Researcher: The target is a bacterial TIR domain-containing protein.

Target sequence: MKKQFSSVPKVFLSFSMEHKPLVELFRDQAVGSRSGLVFRDYSIKEPVEGAWKAQAERLIRKSSVTICLVGKDTWRSEPVNWEIRKSAELGKRIMAVYLQSHAVRTPPALLEAGIAPMPWDVEAIVDRLYDDQRTVH

Starting minibinder: MKAKAKHKGKDYLFEIKKDKKTGEVSLTIYIFDKDKKESVTFKYPNKEELRSFIERNFKFSNSEMYSKKIELLEKL

Modelled complex:
């Protein structure tokens, strides 16, 4: 039996800091797209060397879904690939979104999980988040 | 065609183009944030589909981020 979720999904964002400006634009859209607050952002913004894995795991455990934001440098990010693999290990739903419209390499961890990135369309992403959050009875 | 906006301390440049051969329209957003600059391009088959995308995805709290894109599109 599927459980009913809250109206505000708890999202862990996984991204490379090389794409911080685009990630911030994505966050701004997500906050303002329908009601002013679309999801709770449980992401690490300032990783601490030697401790970032424990920090990331704690936040992923608190979240319902991990969204990987894929830009041109994301495929080679050790933290991104680790976070996706940890999310899969913990049974969390994984989504991915292109930050850039050109062909970019997919992080190996997304390929391992069978996750293809979707286009950057915040309304479509939000619709998918809420659709999956709702249980079919 | 280009338009500028400022939002949360960052400078933005919006560029809308139409491909004369295919009719495809694009919006490119350039973001200038201190030491970093990035861009993203959204492509749609026609003006109406790009307009719908802008309305769905950029009609948020800052009217300049939205209105400048719509004004630019209307000049296309």

Modeller: All the structures and outcomes here are computed predictions, not measurements.

Researcher: What happens with Ile31→Leu, Lys36→Val, Phe53→His and Asn57→Phe together in the binder?

Modeller: That candidate is predicted to bind much more weakly, so the starting design stays. Originally, Ile31 rests on the target's Pro21, Leu22 and Leu25, Lys36 forms a salt bridge with Glu18, and Phe53 grazes Trp120. Asn57 hydrogen-bonds to the target's Asp121 and the backbone of Val122, which phenylalanine's side chain cannot do. The candidate has no reliable bound position, so its contacts are unknown, and no single substitution can be blamed.

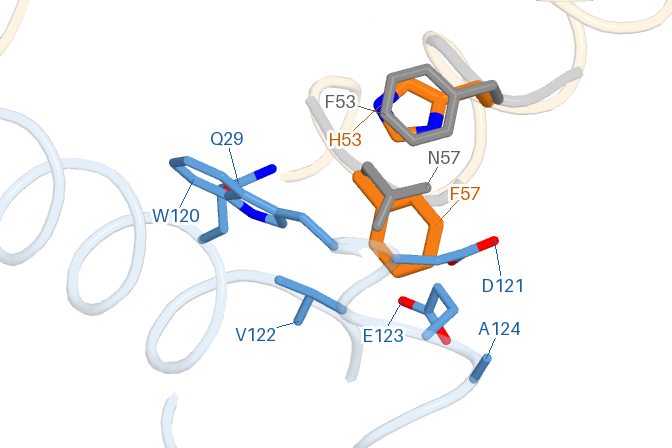
Asn57→Phe and Phe53→His are overlaid on the earlier pose near the target's Gln29, Trp120 and Asp121, with old side chains gray, new ones orange and target residues blue. Dashes in these pictures mark polar contacts in a single prediction; the description keeps to bonds found in a majority of the models.

Researcher: And Val40→Thr, on the binder's fourth strand?

Modeller: It is predicted to bind more tightly and becomes the working design. Valine lies against the target's Leu22 and Trp120. Threonine, similar in shape, keeps the Leu22 contact and hydrogen-bonds to the backbone of Leu99, so its hydroxyl probably finds a partner at little cost in fit. The strand's backbone pairing also shifts: Ser39 gains a hydrogen bond to the target's Gln100, while Thr41 loses its bond to Ser101.

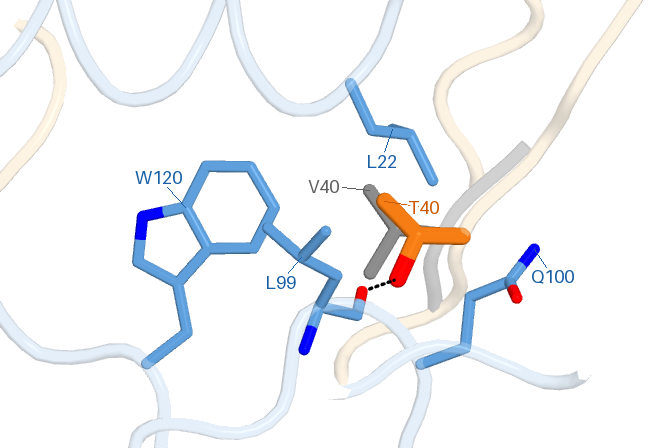
Val40→Thr is shown with the target's Leu22, Leu99, Gln100 and Trp120.

Researcher: What about Lys59→Ser in the first helix?

Modeller: Predicted binding is about the same, and lysine stays. It has no lasting contact with the target, and serine only brushes the target's Arg34, so the position seems to contribute little.

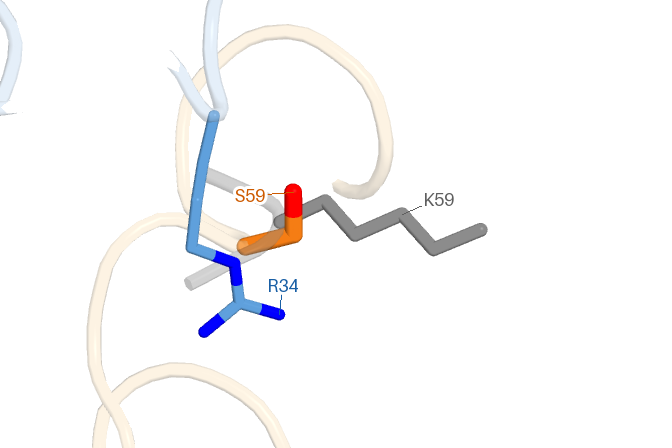
Lys59→Ser is shown with the target's Arg34.

Researcher: Does Glu38→Asp make a difference?

Modeller: The predicted binding hardly changes, and the working design keeps glutamate. The shorter aspartate still hydrogen-bonds to the target's His19 but exchanges a bond to Leu22's backbone for one to Gln100. Meanwhile, the binder's Lys36 loses its salt bridge and hydrogen bond to Glu18. Gains and losses may cancel.

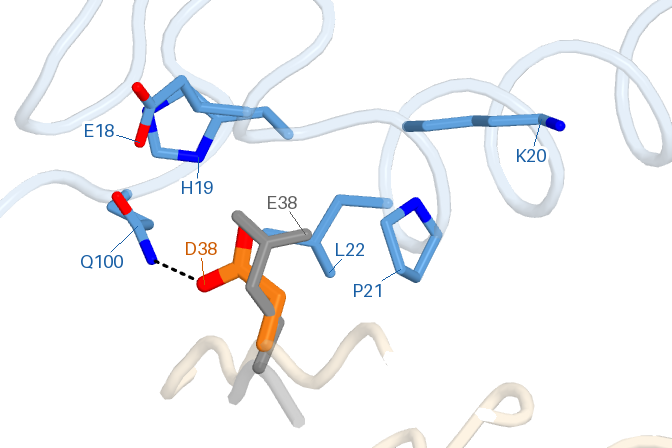
Glu38→Asp is shown with the target's His19, Pro21, Leu22 and Gln100.

Researcher: Suppose Glu38→Asp comes with Lys36→Met, Phe60→Arg and Ser61→Phe?

Modeller: This combination is predicted to bind more tightly, and all four substitutions enter the working design. Met36 gives up lysine's salt bridge but lies along the target's Glu18, Lys20 and Pro21, while Asp38 again bonds to His19 and Gln100. Arg60 makes only glancing contact where phenylalanine sat against the target's Gly32. Phe61 covers the target's Leu25, Asp28 and Gln29, whereas serine had no steady partner. That added packing is a plausible source of the gain, though the credit belongs to the group.

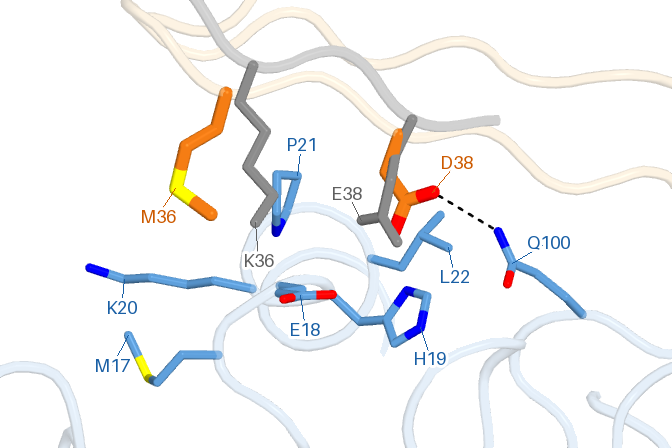
Glu38→Asp and Lys36→Met are shown with the target's Glu18, His19, Lys20, Pro21 and Gln100.

Researcher: How does Tyr12→His fare on the second strand?

Modeller: It leaves predicted binding essentially unchanged and is not kept. Tyrosine leans on the target's Leu25, which the smaller histidine scarcely reaches. The binder's His7 gains a hydrogen bond to Asp28, while its Lys10 stops packing against Glu24. Tyrosine's contact appears dispensable, or else is compensated.

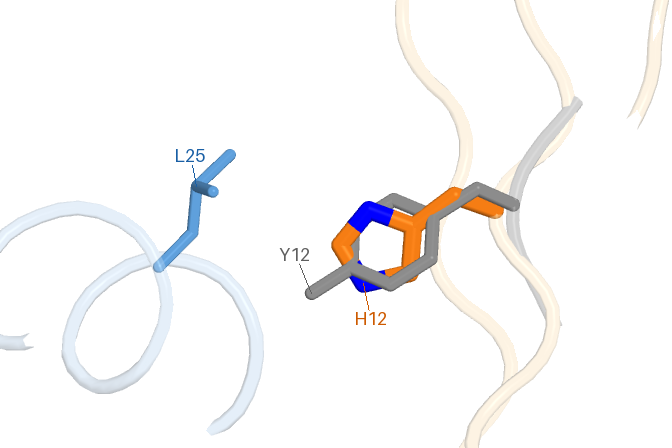
Tyr12→His is shown with the target's Leu25.

Researcher: And adding a hydroxyl with Phe42→Tyr?

Modeller: The candidate is predicted to bind more weakly, so phenylalanine remains. Both rings sit against the target's Trp120, and the contacts don't explain the difference. Possibly the hydroxyl is crowded or shielded from water without finding a partner.

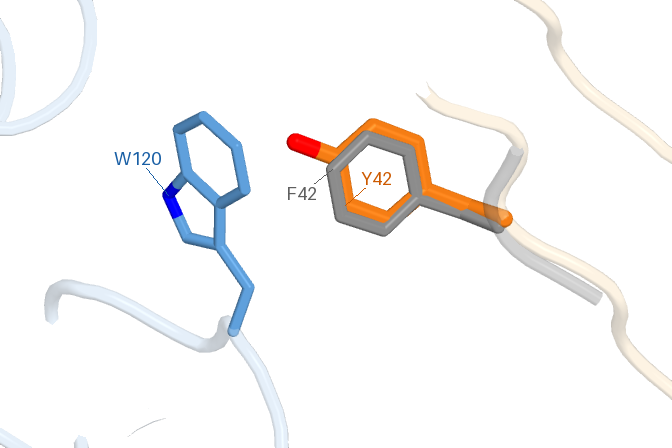
Phe42→Tyr is shown with the target's Trp120.

Researcher: What do Ser39→Met, Asn57→Val, Arg60→Glu and Met65→Tyr do?

Modeller: Together they are predicted to bind far more weakly and are dropped. Met39 preserves the backbone bond to the target's Gln100, and positions 60 and 65 have little contact before or after. Val57 merely touches the target's Gln29, losing asparagine's hydrogen bonds to Gln29, Asp121 and Val122. That loss is the likeliest cause, though it isn't isolated.

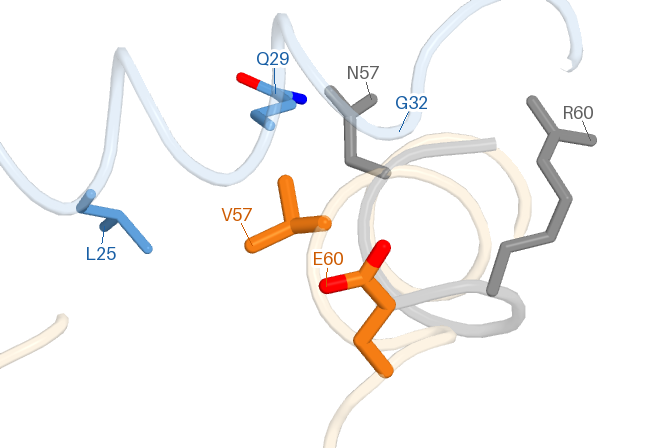
Asn57→Val and Arg60→Glu are shown near the target's Leu25, Gln29 and Gly32, with the old binder overlaid on the new pose.

Researcher: What about Phe58→Leu?

Modeller: Weaker binding is predicted, and Phe58 stays. Leucine touches the target's Gln29 just as phenylalanine does, so the contacts offer no clear reason. A broad, flat ring may fill the space against this target helix better.

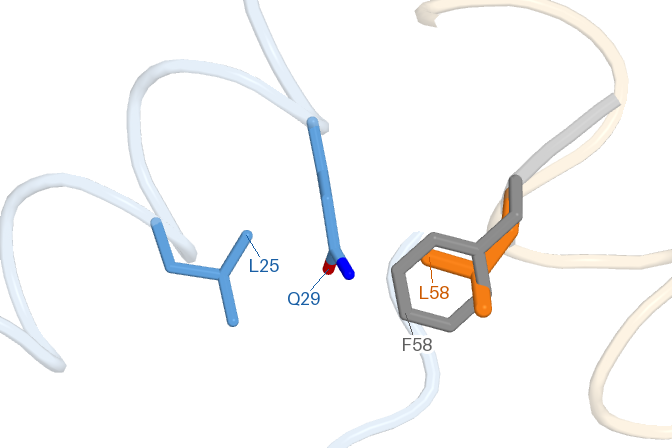
Phe58→Leu is shown with the target's Leu25 and Gln29.

Researcher: How about Ile31→Lys, Thr40→Gln, Phe42→Tyr and Arg56→Lys?

Modeller: That set is predicted to bind much more weakly and is discarded. No dependable bound arrangement emerges, so only the old contacts can guide us. Lysine would bring a charge to the nonpolar patch Ile31 covers, the target's Pro21, Leu22 and Leu25. Glutamine may be too long to reproduce Thr40's bond to Leu99, and Lys56 may not preserve arginine's salt bridge with the target's Asp121. Tyr42 is already unfavorable alone.

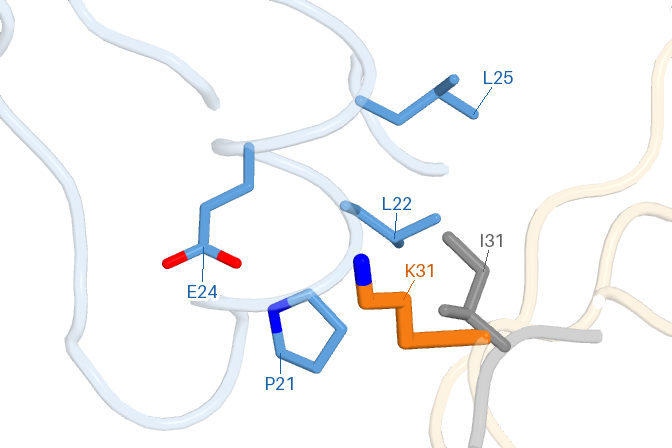
Ile31→Lys is overlaid on the earlier pose beside the target's Pro21, Leu22, Glu24 and Leu25.

Researcher: And Lys8→Arg, Asp38→Met, Phe53→Gly and Asn57→His?

Modeller: Predicted binding is far weaker, so none is carried forward. Arg8 maintains lysine's salt bridge with the target's Asp28. Met38 fits against His19, Pro21 and Leu22 but lacks aspartate's hydrogen bonds. His57 likewise trades asparagine's bonds for simple contact with the target's Gln29, Trp120 and Val122. Gly53 loses a faint touch on Trp120 and could loosen the binder's helix. Any of these losses may contribute.

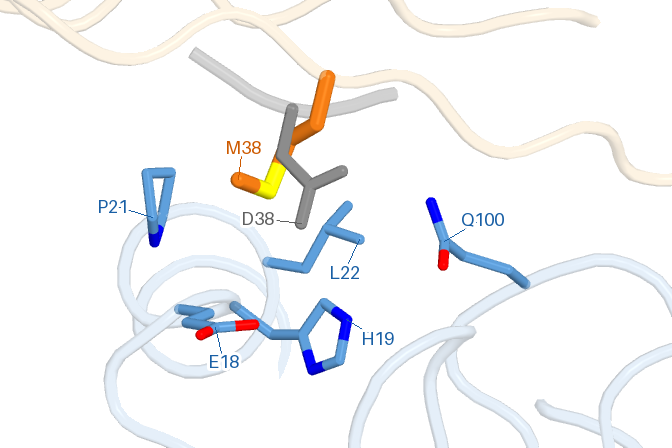
Asp38→Met is shown with the target's His19, Pro21, Leu22 and Gln100.

Researcher: What does Phe58→Ile give?

Modeller: It is predicted to bind more weakly, leaving phenylalanine in place. Isoleucine still meets the target's Gln29, but the neighboring Asn57 loses its backbone hydrogen bond to that residue. With leucine also falling short, being hydrophobic seems insufficient here, and the ring's size or shape probably matters.

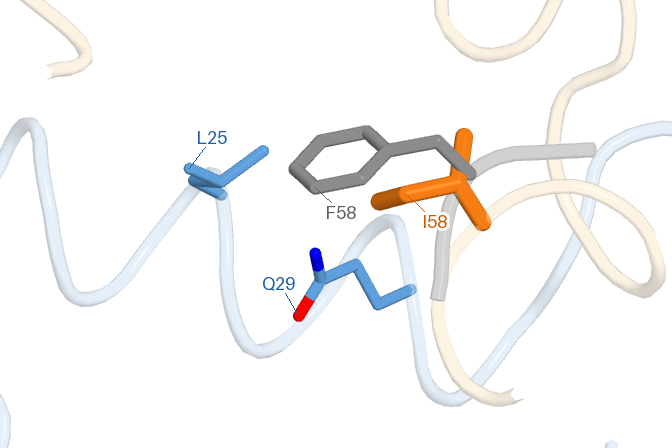
Phe58→Ile is shown with the target's Leu25 and Gln29.

Researcher: What happens with Asp33→Asn, Phe42→Gln, Phe58→Leu and Phe61→Lys?

Modeller: The candidate is predicted to bind much more weakly and is set aside. Asn33 removes a negative charge near the target's Glu24, which in principle eases repulsion. But Gln42 only skims the target's Trp120, and Leu58 and Lys61 lose the phenylalanines' hold on the helix carrying Gln29. The missing aromatic packing probably outweighs any electrostatic relief.

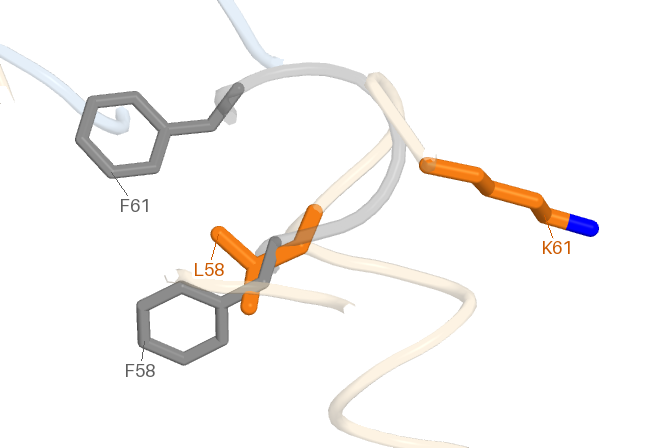
Phe61→Lys and Phe58→Leu are shown with the old binder overlaid on the new pose and no target residue near enough to draw.

Researcher: And Arg60→Ile?

Modeller: This one is predicted to bind more tightly and becomes the working design. Arginine only grazes the target's Gly32, Ser33 and Glu123, whereas isoleucine settles against Gln29 and Gly32. The binder's Phe58 also regains contact with Leu25. Glycine has no side chain, so a compact nonpolar group can plausibly nestle against the helix there better than a long, flexible, charged one.

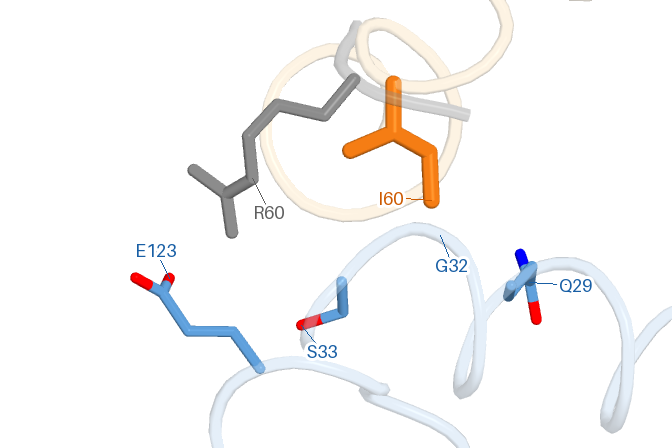
Arg60→Ile is shown with the target's Gln29, Gly32, Ser33 and Glu123.

Researcher: Does Ser39→Thr matter?

Modeller: There is no appreciable change in predicted binding, and serine stays. Either residue bonds to the target's Gln100 through its own backbone, as methionine does, which suggests the side chain matters little.

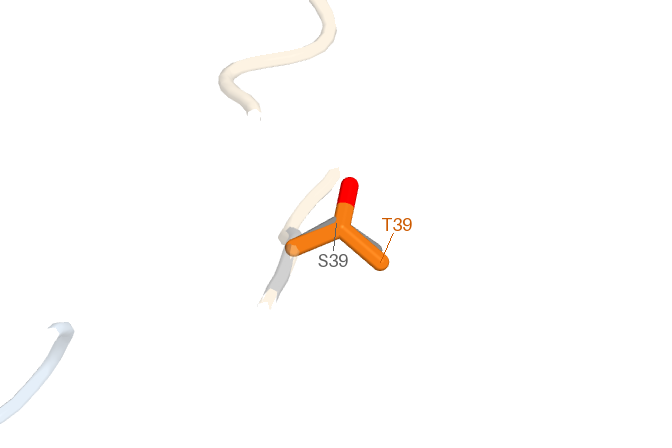
Ser39→Thr is shown with no target residue near enough to draw.

Researcher: What about Phe42→Leu, Asn57→His, Ile60→Val and Phe61→Thr?

Modeller: They are predicted to bind far more weakly, and the working design stands. Leu42 loses the target's Trp120, Val60 keeps Gly32 but loses Gln29, and Thr61 hardly reaches the helix that phenylalanine covered. His57 touches the target's Asp121, Val122 and Glu123 without asparagine's hydrogen bonds. Packing and polar contacts decline together, so their effects can't be separated.

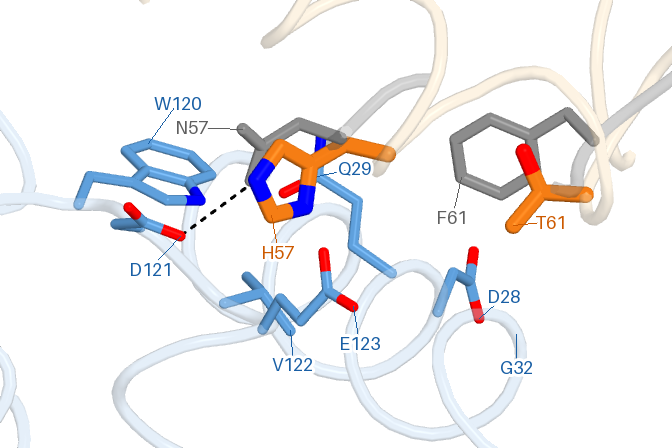
Asn57→His and Phe61→Thr are shown with the target's Asp28, Gln29, Gly32, Asp121 and Val122.

Researcher: Which design is best overall?

Modeller: The one carrying Lys36→Met, Glu38→Asp, Val40→Thr, Phe60→Ile and Ser61→Phe relative to the start. It is predicted to bind much more tightly than the starting design, with a confidently modelled interface.

Final sequence: MKAKAKHKGKDYLFEIKKDKKTGEVSLTIYIFDKDMKDSTTFKYPNKEELRSFIERNFKIFNSEMYSKKIELLEKL

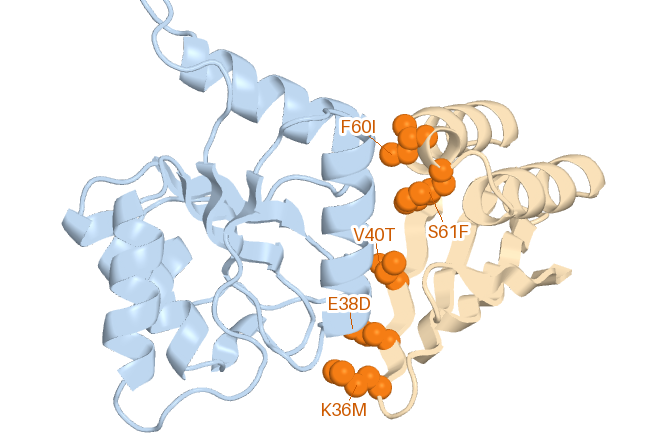
The final complex shows the target in pale blue, the binder in pale orange and side chains differing from the start as orange spheres.

Researcher: So what does this target want from a binder?

Modeller: The predictions favor nonpolar cover along the target's helix from Pro21 to Gly32, supplied by the binder's Ile31, Met36, Phe58, Ile60 and Phe61, plus Phe42 against the target's Trp120. Single substitutions support phenylalanine at 42 and 58 and isoleucine over arginine at 60. Evidence for the others comes from combinations.

They also favor short polar side chains with matching partners: Thr40 to the target's Leu99 backbone, Asp38 or glutamate to His19, and Asn57 to Asp121 and Val122. Every candidate replacing Asn57 is predicted to bind far more weakly, though always with other substitutions. The binder's Lys8, Lys10 and Arg56 pair with the target's acidic Asp28, Glu24 and Asp121, while positions 12, 39 and 59 tolerate the swaps tried.

The predictions argue against tyrosine at 42 and leucine or isoleucine at 58. More tentatively, they discourage putting charges at 31 or 61 and giving up the hydrogen bonds at 38 and 57.